Nanobody design against RNA polymerase subunit sigma-70

An aspartate on a helix of RNA polymerase subunit sigma-70 marks this binding site, lying among glutamates and tyrosines where the CDR2 and CDR3 loops of the starting nanobody meet. All structures and outcomes described here are computed, and none has been checked by experiment.

Target sequence: MTLQELSEHYQLRAQLEKDEDILYNLRMAAIPSAHPLDGMPRAPGVSDKVGALAIAIVDMEERISYLKERIAQQEGKISAWISTIENDQTRQIFRMRFIGCLTWAEVAQVIGGRNTENGVKSVCYRYLGASPDGCGGE

Starting nanobody (VHH): QVQLVESGGGLVQAGGSLRLSCAASGIPFSALSFAWYRQDPGKQRALVARIYRLGSTEYDDSVKGRFTISRDNAKNTVHLQMNSLKPEDTAVYYCNARDLGERAEYWGQGTQVTVSS

Predicted structure:
């Protein structure tokens, strides 16, 4: 398992959040009482706009569904690899960071004790044999 | 009751900097994405910057490289660092939060930013 593969999982999760936000905006724009563009139009252009929004909503829902499936498959790969880590604390650090998408600070807080943000990050980098760059996007 | 309280606005000279803060209470902070919006008189609020739960960010093109949005999950605060300010940046700035799981949106009261030439 590489830092690039682990980082791609984070990027997919981040893209899912952006797409869910876009879907929220599309749904709000499609609500009749929430159409703020003008007070006057009864033209066919209004009907075409509502139809275009409905198509965009369905397309975004399909994209989100596909993205969720891909994320689930990738989580399976990462989880299986994490399960091969013998050290319990190292395994938990990887699980929280790369499956749970917690920040390094949050991981250190959950682990507790004398663990620091930089300490838990270093555990991850040393286990992968990598420099302290690109391990989950900072 | 969800509350978003902005602070850090004020008057600044062109080329200067301000740091806006938004304190959130009454809802789990980690469940929210946050944004800063600006409002000019007579216009709808326009997105300035957004930060998602996982920390990824988006910016309006007019502020890229000058503004930085950040979140501090430990202190339940969101910040907008505004550098290289221009008179055109003068507006009321609003903190916004979304809980996409509950399809809910929350707004602060706004803070005035005024940039003089």
């Amino acid at each position: 398992m590489t830092l690039q593969e682990l980082s791609e999982h984070y990027q997919l999760r981040a893209q899912l959040e952006k797409d869910e936000d876009i879907l929220y905006n599309l749904r709000m724009a499609a609500i009749p009482s929430a159409h703020p563009l003008d007070g006057m139009p009864r033209a066919p252009g209004v009907s075409d706009k509502v139809g275009a929004l409905a198509i965009a909503i369905v397309d975004m829902e399909e994209r989100i569904s596909y993205l969720k499936e891909r994320i689930a498959q990738q989580e399976g790969k990462i989880s299986a690899w994490i399960s091969t880590i013998e050290n319990d604390q190292t395994r938990q650090i990887f699980r929280m960071r790369f499956i749970g998408c917690l920040t390094w600070a949050e991981v250190a807080q959950v682990i507790g004790g004398r663990n620091t943000e930089n300490g838990v990050k270093s555990v991850c980098y040393r286990y992968l044999g990598a420099s302290p760059d690109g391990c989950g996007g900072e | 009751q969800v509350q978003l309280v902005e602070s850090g606005g004020g008057l600044v000279q062109a080329g200067g900097s301000l740091r806006l803060s938004c304190a959130a209470s009454g809802i789990p902070f980690s469940a929210l994405s946050f944004a800063w919006y600006r409002q000019d008189p007579g216009k709808q609020r326009a997105l300035v910057a957004r930060i998602y739960r996982l920390g990824s960010t988006e910016y309006d093109d007019s502020v890229k490289g000058r503004f930085t949005i950040s979140r501090d999950n430990a202190k339940n605060t969101v910040h907008l660092q505004m550098n290289s300010l221009k008179p055109e940046d003068t507006a009321v700035y609003y903190c916004n939060a979304r809980d996409l799981g509950e399809r809910a949106e929350y707004w602060g009261q706004g803070t005035q930013v005024t940039v003089s030439s």

Residues are numbered sequentially along each chain, not by an antibody scheme. In the starting model, binder R50 and R98 form salt bridges with that aspartate, target D21. CDR2 also lies against target Y10, R13, E17, K18 and C101, while CDR3 covers E20, Y24 and N25. From the binder's framework, N73 hydrogen-bonds to target E106.

The first variant, L54S, replaces a CDR2 leucine that rests against target Y10, R13, E17 and C101 and has backbone hydrogen bonds with Y10 and E17. It ranks far worse than the start. The nanobody can no longer be placed with confidence, probably because serine is too small and polar to cover the surface that leucine buries.

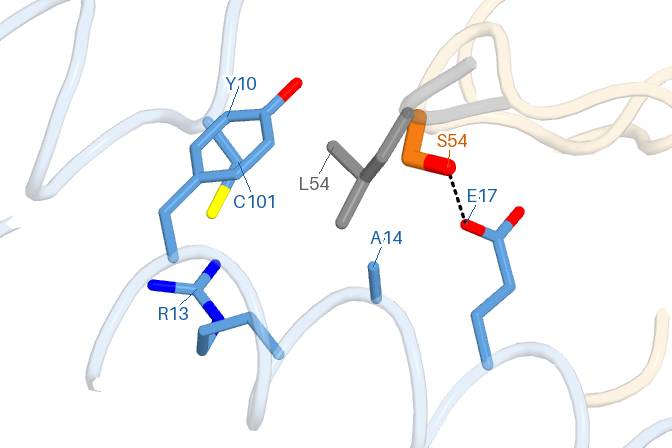
L54S beside target Y10, R13, E17 and C101, with the old side chain gray, the new one orange and the target's residues blue. These views use one predicted model apiece and draw its polar contacts as dashes; the text goes by what most predictions agree on, which may be fewer bonds.

G55I adds a branched side chain to CDR2 where glycine only grazes target Y10. The modelled interaction gets weaker, so glycine stays. The isoleucine reaches target T103, but binder L54 loses its packing against target Y10, and a purely nonpolar contact may be too little to pay for that adjustment.

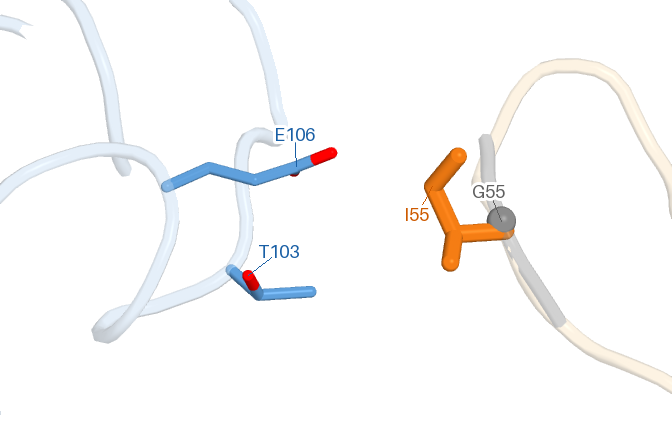
G55I near target T103 and E106, with the old binder laid onto the new pose.

R53K changes a CDR2 arginine that holds target E17 through a salt bridge and a backbone hydrogen bond. The replacement is expected to enhance affinity, and this becomes the best design so far. Lysine keeps the backbone bond and lies against E17 without the salt bridge. That ion pair appears dispensable, though the contacts do not explain the gain.

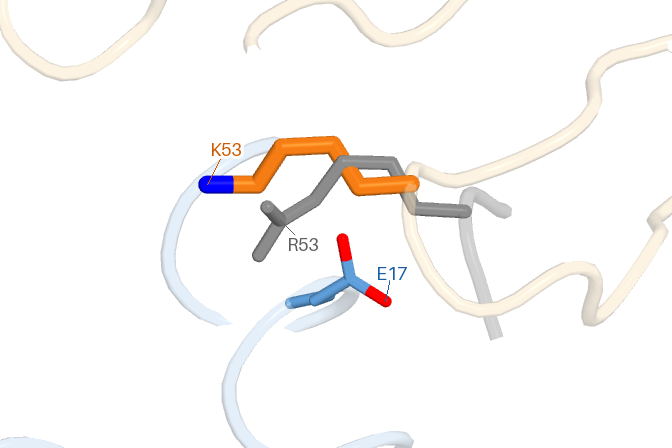
R53K next to target E17.

R98K makes the same exchange in CDR3, where arginine pairs with target D21, leans on Y24 and hydrogen-bonds to N25. It is predicted to be neutral and is not carried forward. Lysine reproduces each of these interactions, which suggests that either long, positive side chain can serve here.

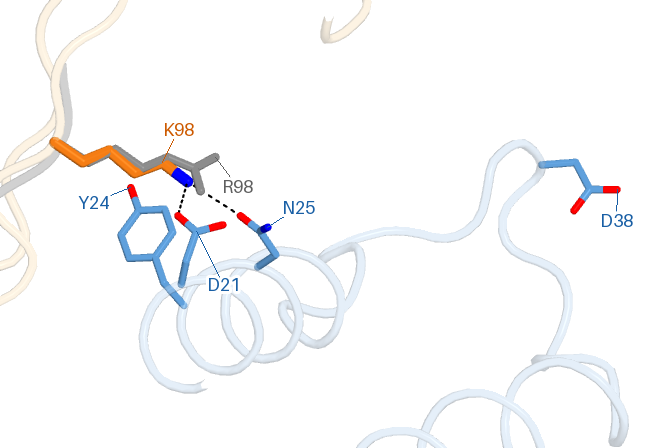
R98K with target D21, Y24 and N25.

R103E reverses the charge of a CDR3 arginine that sits close to the likewise positive target R27. The variant ranks about the same, and arginine is retained. Glutamate does form a salt bridge with R27, but an ion pair at the rim of a site may gain little over contact with water.

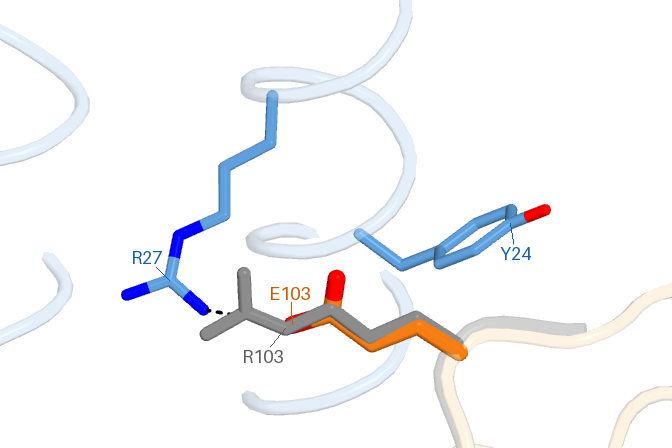
R103E alongside target Y24 and R27.

R50Y/R98A replaces the binder arginines that pair with target D21, of which R98 also meets Y24 and N25. The combination is predicted to destabilize the complex severely and is dropped. No reliable binding arrangement emerges. Leaving the aspartate without a positive partner is a likely cause, although this variant cannot divide the loss between the replacements.

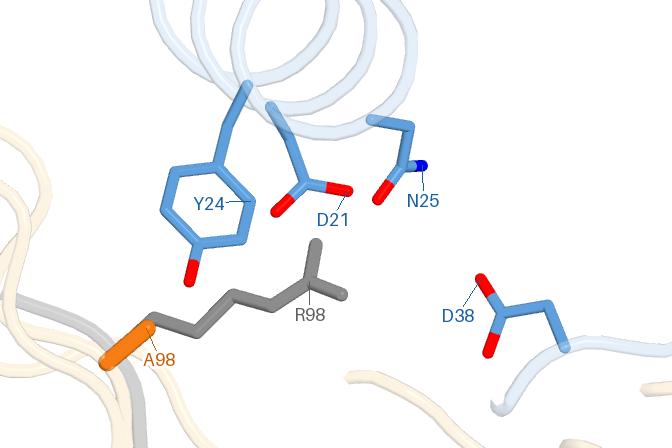
R98A near target D21, Y24 and N25, with the variant laid onto the earlier design's pose.

E58Y/L100F puts aromatic rings into CDR2, where E58 touches target K18, and CDR3, where L100 fits against target E20, D21 and Y24. It ranks far worse than the best design so far. The model leaves the nanobody's position uncertain. Either ring might crowd the helix, but neither is tested alone.

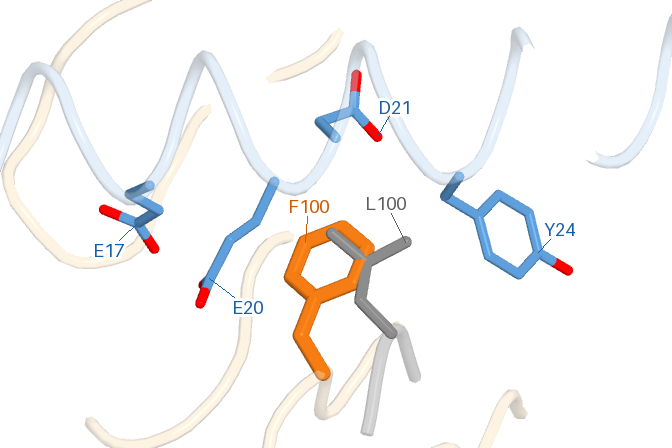
L100F among target E17, E20, D21 and Y24.

Y52F removes the hydroxyl from a CDR2 tyrosine lying across target E17, K18 and D21. Predicted affinity is essentially unchanged, and tyrosine stays. Phenylalanine covers the same residues, so the ring seems to do the work, presumably by resting on the carbon portions of these charged side chains.

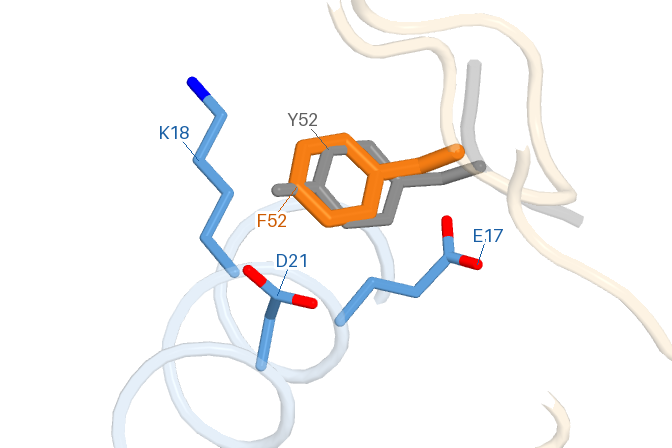
Y52F against target E17, K18 and D21.

L54N/L100F alters the CDR2 leucine that contacts target Y10, R13, E17 and C101, together with the CDR3 leucine on target E20, D21 and Y24. The pair is predicted to be strongly deleterious. There is no trustworthy pose to inspect. Polar asparagine may fail as serine does, with an unknown contribution from the phenylalanine.

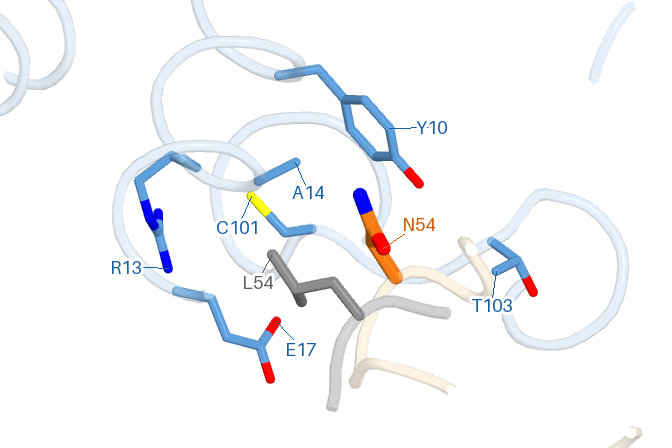
L54N with target Y10, R13, E17, C101 and T103.

R98S shortens the CDR3 arginine that engages target D21, Y24 and N25, this time leaving binder R50 in place. It is expected to reduce affinity sharply. The complex is no longer confidently modelled, so R50 alone appears insufficient. Since lysine is tolerated, position 98 probably needs reach and positive charge, both of which serine lacks.

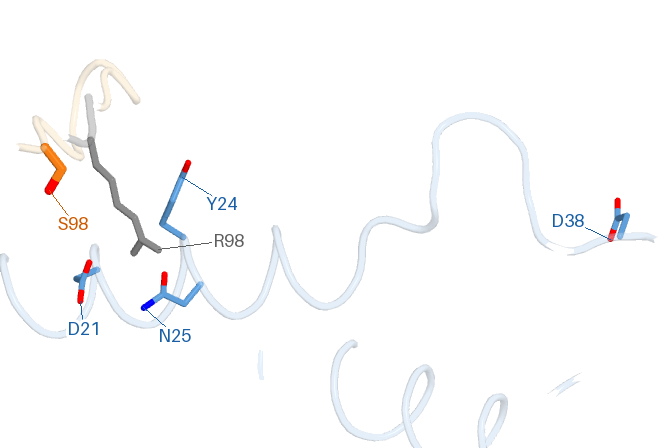
R98S facing target D21, Y24 and N25.

Y52L/S56K exchanges the CDR2 ring over target E17, K18 and D21 and lengthens a serine that only brushes target Y10, A14 and K18. The modelled interaction gets much weaker, and the variant is set aside. Its binding geometry is unresolved. Leucine may cover the helix less well than a flat ring, or the new lysine may repel target K18; the effects cannot be separated.

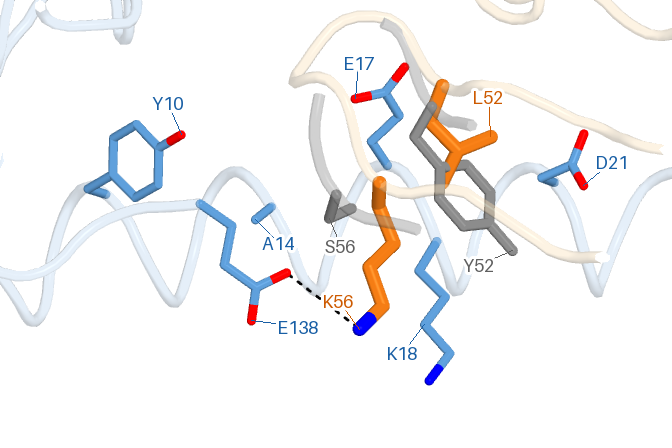
Y52L/S56K around target Y10, A14, E17, K18 and D21.

G55H returns to the CDR2 glycine at the edge of target Y10. It is predicted to stabilize the complex and joins R53K in the best design so far. Histidine sits against target T103 and hydrogen-bonds to E106. Isoleucine also reaches T103 yet ranks worse, so the polar bond is the likelier source of the advantage.

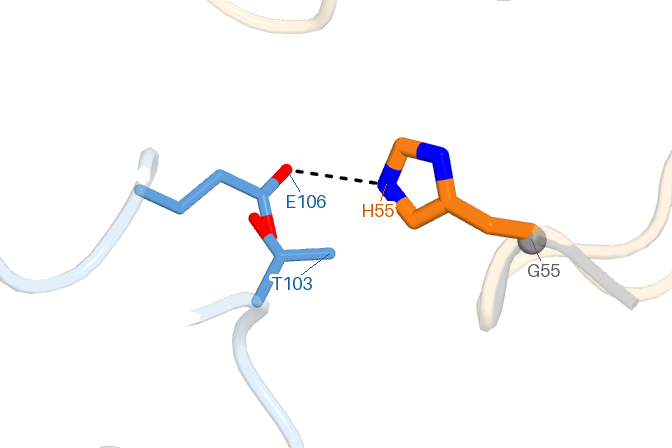
G55H beside target T103 and E106.

L54N is now made alone, at a leucine that in this design contacts target R13, E17 and C101 and has backbone hydrogen bonds with Y10 and E17. It ranks far worse. Again the nanobody finds no dependable placement, showing that asparagine does this without help from L100F. Because it is close to leucine in size, lost hydrophobic character is a plausible reason.

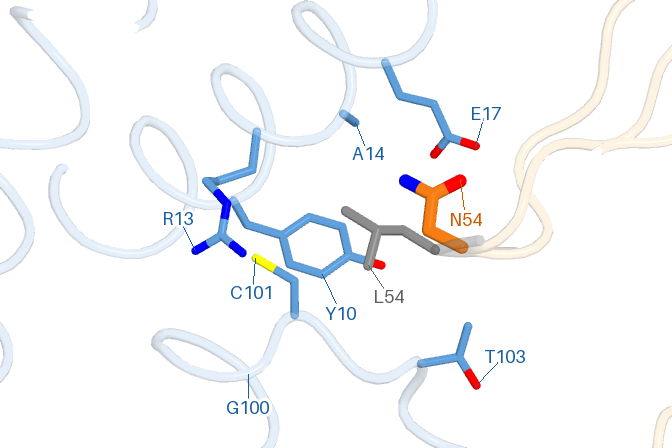
L54N near target Y10, R13, E17, G100 and C101.

Y52N/L54W swaps the binder ring on target E17, K18 and D21 for a small amide, and the leucine on target R13, E17 and C101 for a bulky indole. Affinity is expected to fall greatly, and neither replacement is kept. The nanobody adopts a different pose, with W54 against target R13, L16, E17 and E20 and N52 making no lasting contact. Either the missing ring or the added bulk could drive the shift.

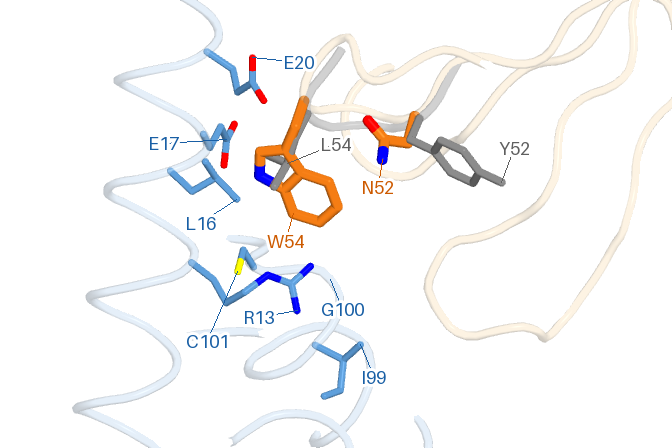
Y52N/L54W with target R13, L16, E17 and E20, the old binder laid onto the new pose.

S33I/R98K combines a replacement in CDR1, where serine has no persistent contact with the target, with lysine in place of the arginine on target D21, Y24 and N25. The pair is predicted to be beneficial, and both are carried forward. K98 preserves the arginine's interactions, while I33 makes no steady contact either, so the contacts leave the gain unexplained. The earlier neutral result for R98K hints that isoleucine helps, perhaps by supporting the binding loops, but that comparison predates G55H and S33I is not tested alone.

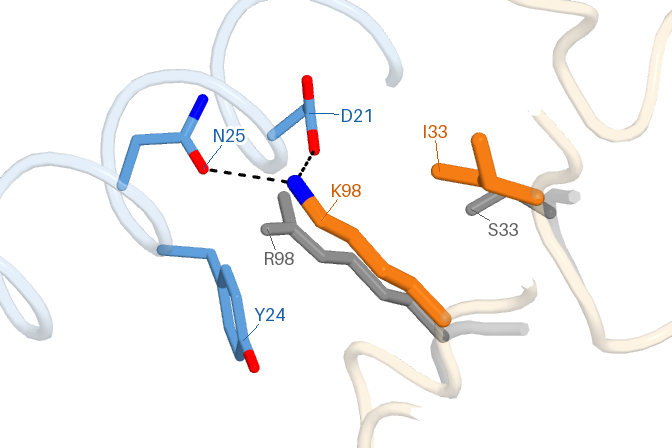
S33I/R98K with target D21, Y24 and N25.

L54Y places a phenol ring where the CDR2 leucine nestles against target R13, E17 and C101. The modelled interaction gets much weaker, so leucine remains. Tyrosine keeps that packing and the backbone bonds and adds a hydrogen bond to target R13, but binder N73 loses its bond to target E106. The larger ring may nudge the nanobody out of register, though these modest changes do not fully account for so large a drop.

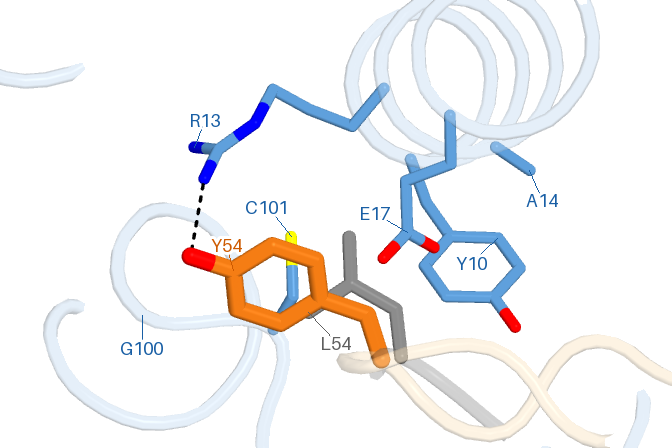
L54Y beside target Y10, R13, E17 and C101.

The best design overall is S33I/R53K/G55H/R98K, which ranks far better than the start and has a confidently predicted interface.

Final sequence: QVQLVESGGGLVQAGGSLRLSCAASGIPFSALIFAWYRQDPGKQRALVARIYKLHSTEYDDSVKGRFTISRDNAKNTVHLQMNSLKPEDTAVYYCNAKDLGERAEYWGQGTQVTVSS

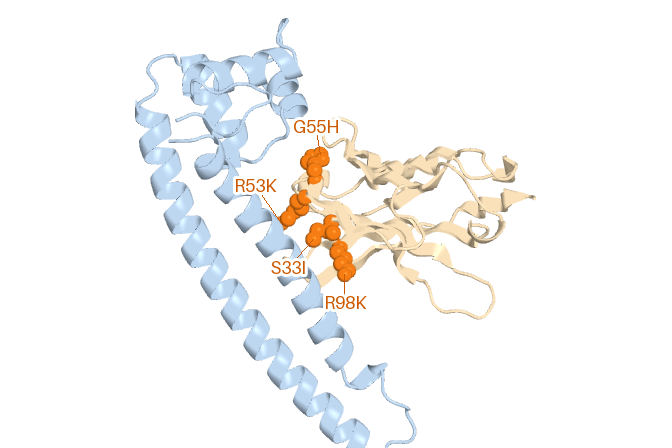
The whole final complex, with the target pale blue, the binder pale orange and the side chains that differ from the start as orange spheres.

The predictions favor a binder that meets target D21 with positive charge and covers the neighboring helix with closely fitting side chains. Binder position 98 calls for lysine or arginine, with R50 sharing the aspartate. Position 54 prefers leucine against target R13, E17 and C101, and position 52 accepts either tyrosine or phenylalanine over target E17, K18 and D21. Around this core, the models favor lysine at 53 and histidine at 55, which links CDR2 to target T103 and E106 alongside binder N73. Isoleucine at 33 is supported only in combination with K98.

The predictions argue against small polar residues or tyrosine at binder position 54, a short side chain at 98 and isoleucine at 55. Nonaromatic residues at 52, along with R50Y, L54W, S56K, E58Y and L100F, appear only in poorly ranked pairs, so they warrant caution without individual blame, and leucine remains the supported choice at 100. Pairing a negative charge with target R27 brings no predicted benefit.